Scientist: The target is integration host factor from Collinsella: MVTIMTGDERRRALDRALEIRRQRSDIRQHLKTGALGIDGFLELADRNYQAAADMRVEYLIRSMPGYAKKRTQQLMKSLHISAGRRVRGLGHVQREGLIKALGGGCRE

The starting nanobody is: QVQLQESGGGLVQAGGSLRLSCAASGNGYLIKSYGWYRQAPGKEREFVAGIRSGRTSYADSVKGRFTISRDNAKNTVYLQMNSLKPEDTAVYYCAARLMVGSQTYWGQGTQVTVSS

Predicted structure:
Amino acid sequence: MVTIMTGDERRRALDRALEIRRQRSDIRQHLKTGALGIDGFLELADRNYQAAADMRVEYLIRSMPGYAKKRTQQLMKSLHISAGRRVRGLGHVQREGLIKALGGGCRE
Amino acid sequence: QVQLQESGGGLVQAGGSLRLSCAASGNGYLIKSYGWYRQAPGKEREFVAGIRSGRTSYADSVKGRFTISRDNAKNTVYLQMNSLKPEDTAVYYCAARLMVGSQTYWGQGTQVTVSS
């Protein structure tokens, strides 16, 4: 906990928040175009906690080609993933199910 | 979309050590893998070390002497070079590939000279 927040510290906190939002938007665009597959996204999530790992699973699936609201909800229900679940909270079976459904390969 | 800048090169005596750094700017968070390559005068550019998803690989000529590592928070890759030999003299290049696309991005290179 910072006991005194300087103007520089407040500026850095704002800049980081804005950068995380930019990165999340950028990730969504790459998912939507198909340039980033589910395998690449999960690798990114393992490295970039706030921009990818903290993304809601619903948001992730809806970013994929062919997944609008209804299809997304159907997939989440079939994998027993709650509506508010974040990527970092996925269990192993749920993660494997998403990889299978979204067309990413499991490599090791 | 990524620019790579090497640093840490220089002149060092045989048996010495040197640490190279390569900082990525732009969309560095998308970097899938880094590599270090080197090119000595009159020779082809050769692979030195690579890192992806925690896995590392090394050319036989540097195994046990060089160590590649990355700092994802800083979007920086390092090459620790120990027990340097005159044969290690070369321009060292940083390379990166992103999670998207198939392009390899290269730095400008940094000179390493090992005197006997």

Colleague: Every structure and every effect on binding here is computed, not measured.

Scientist: The first trial swaps binder Leu30 to Phe, numbering straight along the chain. This CDR1 leucine only grazes the target's Asp26, His30 and Leu44. What happens?

Colleague: Predicted affinity falls. No reliable pose emerges, perhaps because the rigid ring fits poorly where leucine sat.

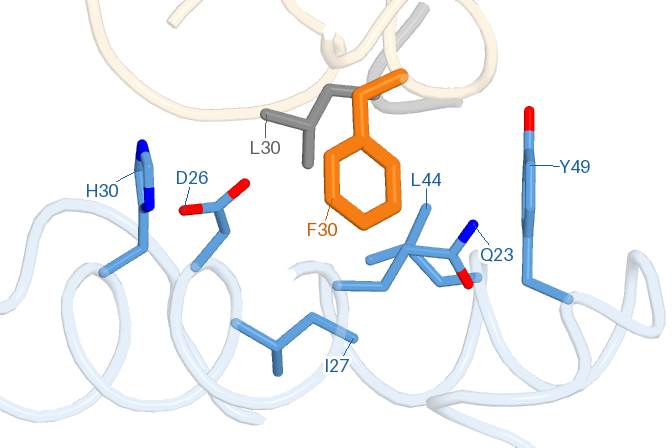
Leu30 to Phe near target Asp26, His30 and Leu44, with the old side chain gray, the new one orange and target residues blue. In every panel, a dashed line is a polar contact in that particular model; some don't hold up in repeat predictions, and the text doesn't count them.

Scientist: What about binder Tyr29 to Ser? The tyrosine rests against target Gln23 and Ile27 and hydrogen-bonds to Asp26.

Colleague: That lowers predicted affinity, and the placement becomes uncertain. Serine keeps a hydroxyl but probably lacks the reach and packing surface to replace the ring.

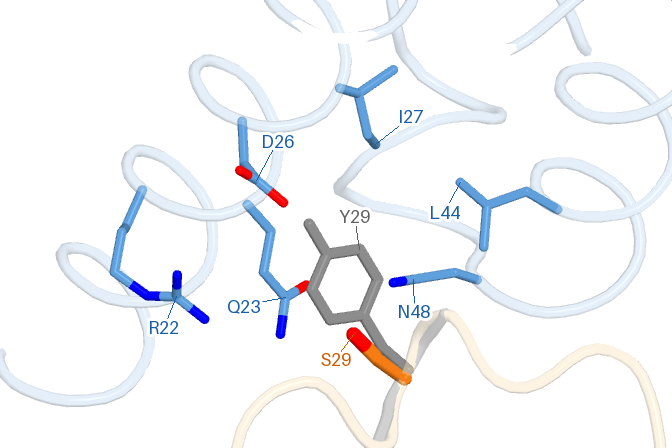
Tyr29 to Ser, overlaid on the earlier pose near target Gln23, Asp26 and Ile27.

Scientist: And binder Leu30 to His, at that light contact with target Asp26, His30 and Leu44?

Colleague: Predicted affinity drops, with no trustworthy pose. A flat, polar ring may be a poor substitute for a branched hydrocarbon.

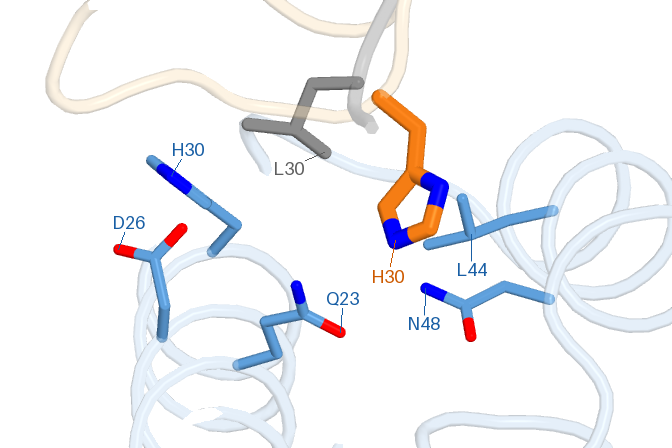
Leu30 to His, overlaid on the earlier pose near target Asp26, His30 and Leu44.

Scientist: Suppose the same leucine takes a charge, Leu30 to Glu?

Colleague: Predicted affinity falls sharply, again without a dependable pose. A carboxylate could repel target Asp26 and suit Leu44 poorly. The starting design stays the incumbent.

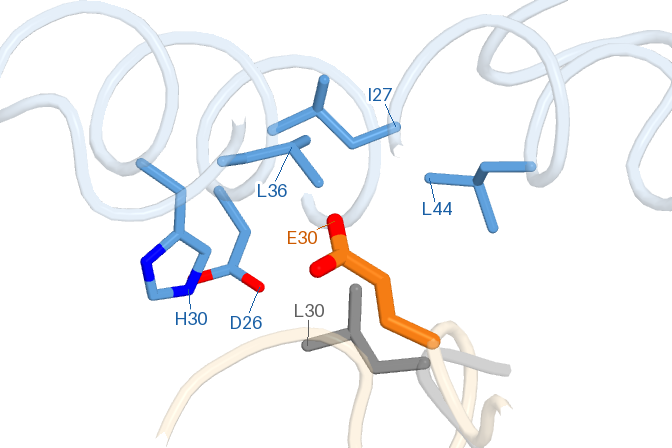
Leu30 to Glu, overlaid on the earlier pose near target Asp26, His30 and Leu44.

Scientist: In CDR3, binder Met99 lies against target Glu43 and Leu44. How does Met99 to Phe fare?

Colleague: Predicted affinity rises, making this the incumbent. Phenylalanine keeps both contacts and adds target Leu36, Gly40 and Arg47, while binder Ser53 gains packing against Glu43. The broad ring likely covers the leucines better, using the room left by glycine's missing side chain.

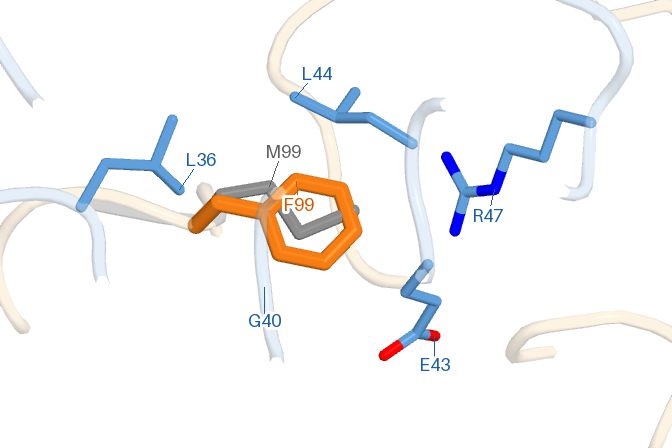
Met99 to Phe among target Leu36, Gly40, Glu43, Leu44 and Arg47.

Scientist: The next trial combines binder Tyr29 to Ile, Phe99 to Tyr and Val100 to Leu. Tyr29 now touches target Gln23, Ile27 and Tyr49 and bonds to Asp26. Phe99 has the contacts you just described, and Val100 meets His30, Ala35 and Leu36.

Colleague: Together they raise predicted affinity, and all three carry forward. The pose shifts: Ile29 lies against target Arg47 and Tyr49, and Leu100 against Ile27 and His30. Tyr99 stops packing on Arg47 but keeps the rest and hydrogen-bonds to Glu43.

Elsewhere, binder Leu30 meets target Tyr49, and binder Gly101 forms a backbone hydrogen bond to target His30. Binder Lys32 loses its backbone bond to Arg47, and Ser53 its packing on Glu43. The new bonds may help, but no single swap can take the credit.

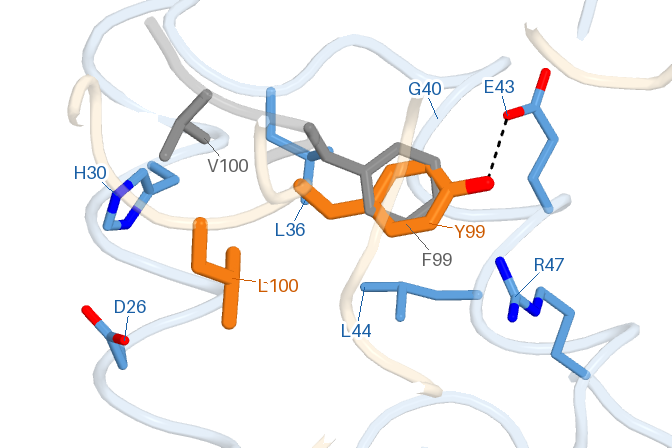
Phe99 to Tyr and Val100 to Leu near target His30, Leu36, Glu43 and Leu44.

Scientist: What does binder Gly101 to Ser do, given that backbone bond to target His30?

Colleague: It brings a steep fall in predicted affinity. Serine only brushes His30, and the bond is gone. Glycine may permit a backbone shape or close approach that a side chain hinders.

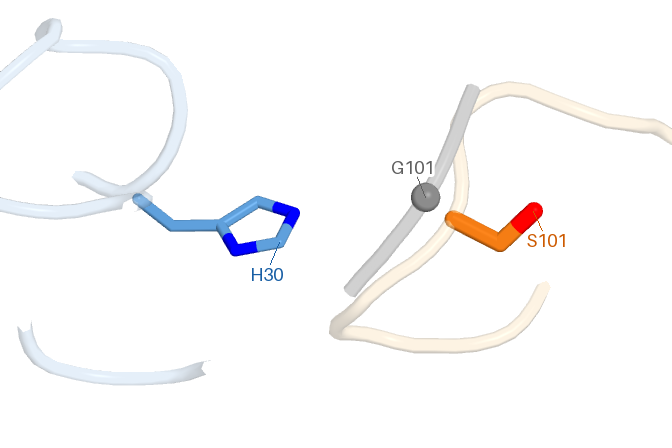
Gly101 to Ser beside target His30.

Scientist: Now take binder Ile29 to Asn, Tyr99 to His and Leu100 to Lys together. Ile29 contacts target Arg47 and Tyr49, Tyr99 spans Leu36, Gly40, Glu43 and Leu44, and Leu100 contacts Ile27 and His30.

Colleague: Predicted affinity plunges, and no convincing pose remains. Making three packing residues more polar probably sacrifices hydrophobic contact, though their effects can't be separated here.

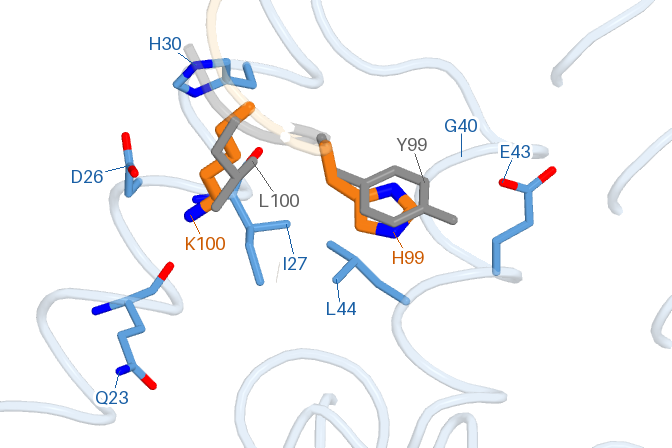
Tyr99 to His and Leu100 to Lys, overlaid on the earlier pose near target Ile27, His30, Glu43 and Leu44.

Scientist: And Tyr99 to His alone, where the tyrosine covers that patch and bonds to target Glu43?

Colleague: Even alone, it cuts predicted affinity sharply and leaves the pose uncertain. Histidine is aromatic, but likely too small and polar for a surface that accepts methionine, phenylalanine and tyrosine.

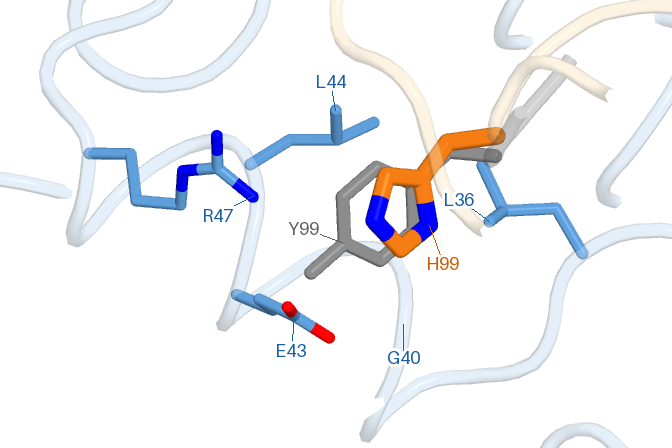
Tyr99 to His near target Leu36, Gly40, Glu43 and Leu44.

Scientist: How about binder Ile29 to Val, trimming the residue that meets target Arg47 and Tyr49?

Colleague: The fall in predicted affinity is large. Valine makes no lasting target contact, and in CDR2 both Arg52's salt bridge and Ser53's hydrogen bond to target Glu43 disappear. Losing one carbon seems to disturb the wider fit.

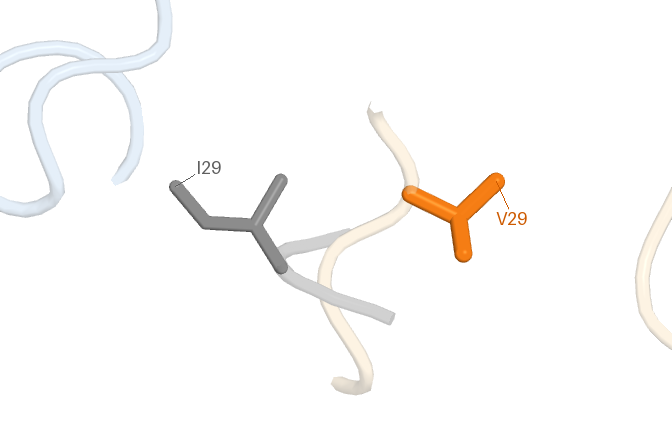
Ile29 to Val, with the old binder overlaid on the new pose and no target residue close enough to draw.

Scientist: Binder Leu100 sits against target Ile27 and His30. What comes of Leu100 to Ala?

Colleague: Predicted affinity drops steeply, with no reliable pose. A lone methyl probably can't reach across those two helix residues.

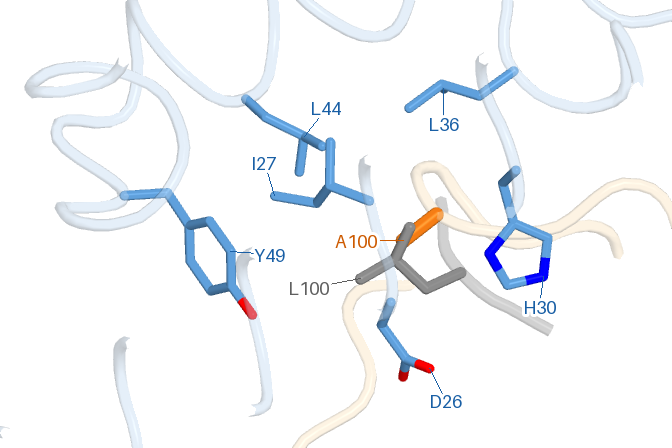
Leu100 to Ala near target Ile27 and His30.

Scientist: And Leu100 to Ile, offering that pair a side chain of the same size?

Colleague: Predicted affinity is far lower here too, and the placement is unresolved. Isoleucine branches nearer the backbone, so shape appears to matter in this pose, even though the earlier pose accommodated valine.

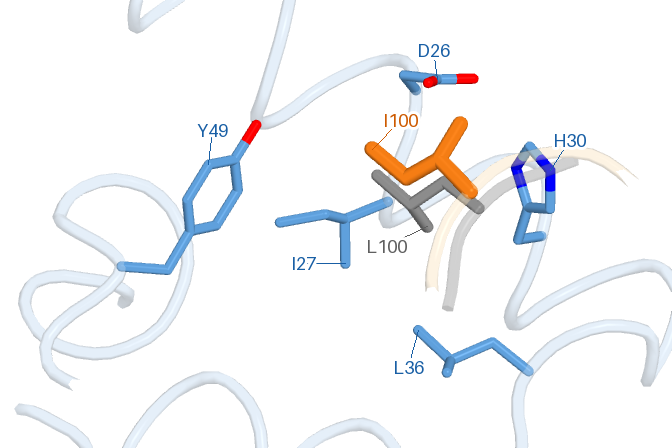
Leu100 to Ile, overlaid on the earlier pose near target Ile27 and His30.

Scientist: What about the reverse, binder Ile29 to Leu, at the contact with target Arg47 and Tyr49?

Colleague: It sends predicted affinity sharply down, without a dependable pose. Given the valine result, this site may need both isoleucine's length and its branching.

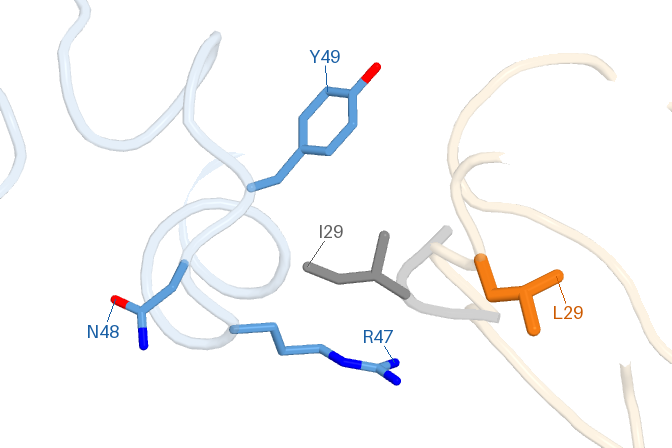
Ile29 to Leu, overlaid on the earlier pose near target Arg47 and Tyr49.

Scientist: Another trial joins binder Leu30 to Phe, Tyr99 to Glu and Leu100 to Asp. Leu30 contacts target Tyr49, Tyr99 covers the patch around Glu43 and Leu44, and Leu100 meets Ile27 and His30.

Colleague: Predicted affinity falls a long way, and no credible pose appears. Two acids replace packing residues, one near the negative Glu43, which is plausibly costly. The blame can't be divided among the three swaps.

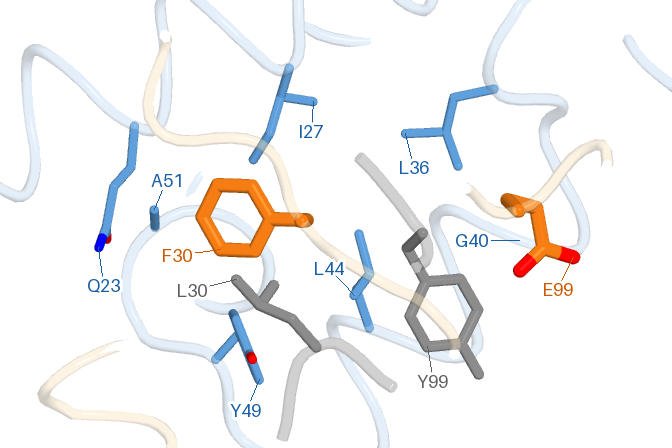
Tyr99 to Glu and Leu30 to Phe near target Leu36, Gly40, Leu44 and Tyr49.

Scientist: What if binder Leu100 to Ser presents a hydroxyl to target Ile27 and His30?

Colleague: Predicted affinity tumbles, and the pose is uncertain. Serine is short and polar, so it likely leaves the hydrophobic Ile27 uncovered. The incumbent keeps its leucine.

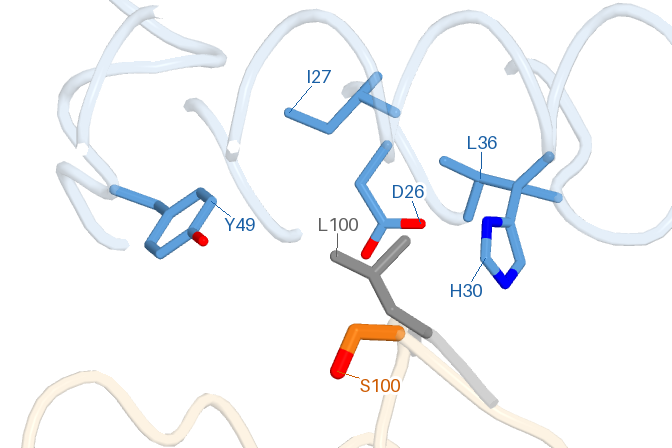
Leu100 to Ser, overlaid on the earlier pose near target Ile27 and His30.

Scientist: In CDR1, binder Gly28 just skims target Arg47. How does Gly28 to Ala do?

Colleague: Predicted affinity rises, and this becomes the incumbent. Alanine has no persistent target contact, so contacts don't explain the gain. It might restrict the loop's flexibility helpfully.

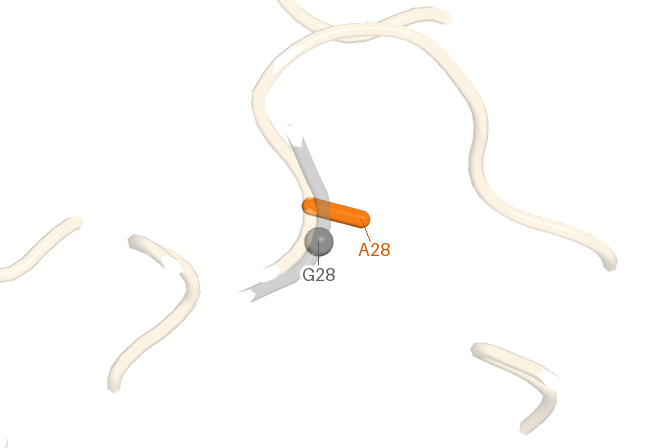
Gly28 to Ala, with no target residue close enough to draw.

Scientist: Binder Lys32 also only grazes target Arg47. What about Lys32 to Thr?

Colleague: Predicted affinity falls sharply. Threonine makes no consistent target contact, but losing so faint a touch hardly explains the drop. Lysine may support the loop's shape.

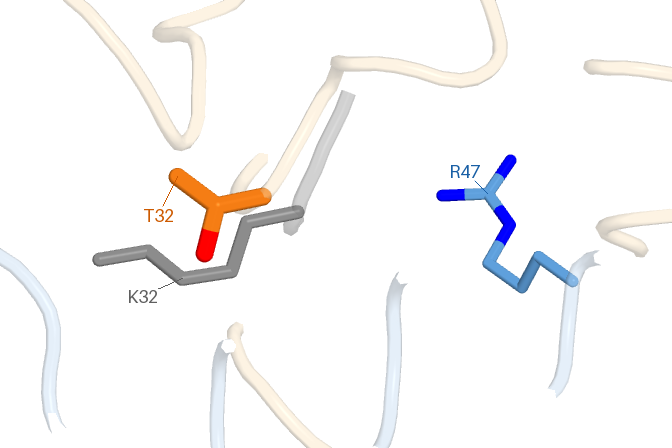
Lys32 to Thr near target Arg47.

Scientist: And binder Ile29 to Phe, with the isoleucine now resting on target Tyr49 alone?

Colleague: There is a large fall in predicted affinity, with no trustworthy pose. Although tyrosine occupied this position in the original arrangement, the shifted one may not accommodate a ring.

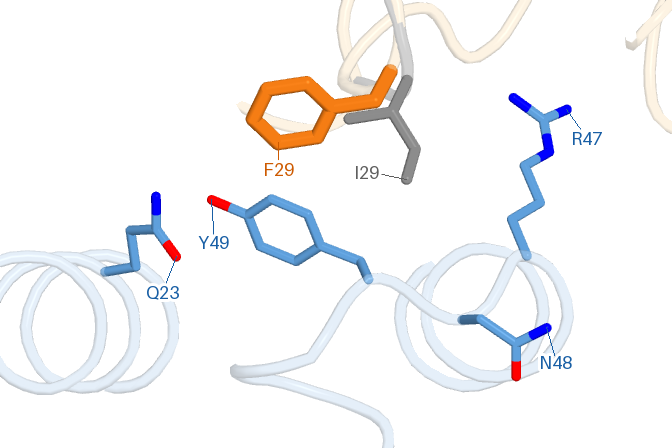
Ile29 to Phe, overlaid on the earlier pose near target Arg47 and Tyr49.

Scientist: Which design comes out best overall?

Colleague: The one carrying Gly28 to Ala, Tyr29 to Ile, Met99 to Tyr and Val100 to Leu. Its predicted affinity is far above the start's, though the modelled interface is only moderately confident.

Its sequence is: QVQLQESGGGLVQAGGSLRLSCAASGNAILIKSYGWYRQAPGKEREFVAGIRSGRTSYADSVKGRFTISRDNAKNTVYLQMNSLKPEDTAVYYCAARLYLGSQTYWGQGTQVTVSS

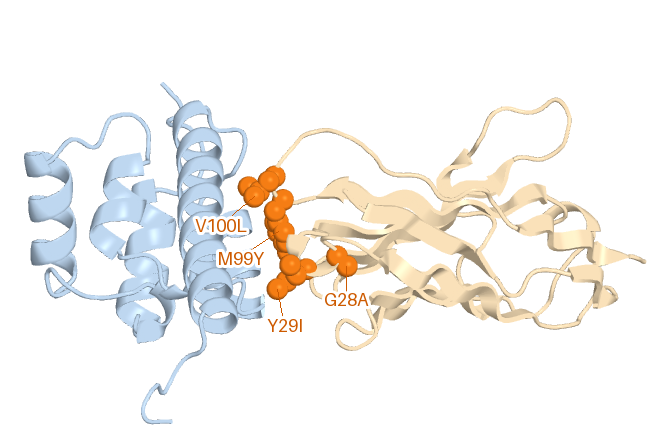
The final complex, with the target pale blue, the binder pale orange and side chains differing from the start as orange spheres.

Scientist: So what does this target want from a binder?

Colleague: The predictions favor closely fitted hydrophobic side chains supported by polar bonds. Binder position 99 suits a large aromatic over target Leu36, Gly40 and Leu44, with tyrosine also hydrogen-bonding to Glu43 and Arg47. Position 100 suits leucine against target Ile27 and His30, and position 101 glycine for its backbone bond to His30.

In CDR1, they favor Ile29 on target Tyr49 and Leu30 on Leu44 and Tyr49, plus Ala28 and Lys32 for less clear reasons. Binder Arg52 and Ser53 hold target Glu43, and Ile31's backbone bonds to Arg47, although binder Arg70 leaves a like charge near that arginine.

They disfavor small or charged replacements at the packing positions, histidine at 30 or 99, and phenylalanine at 29 or 30. Even exchanging leucine and isoleucine at 29 or 100 is predicted to weaken binding greatly.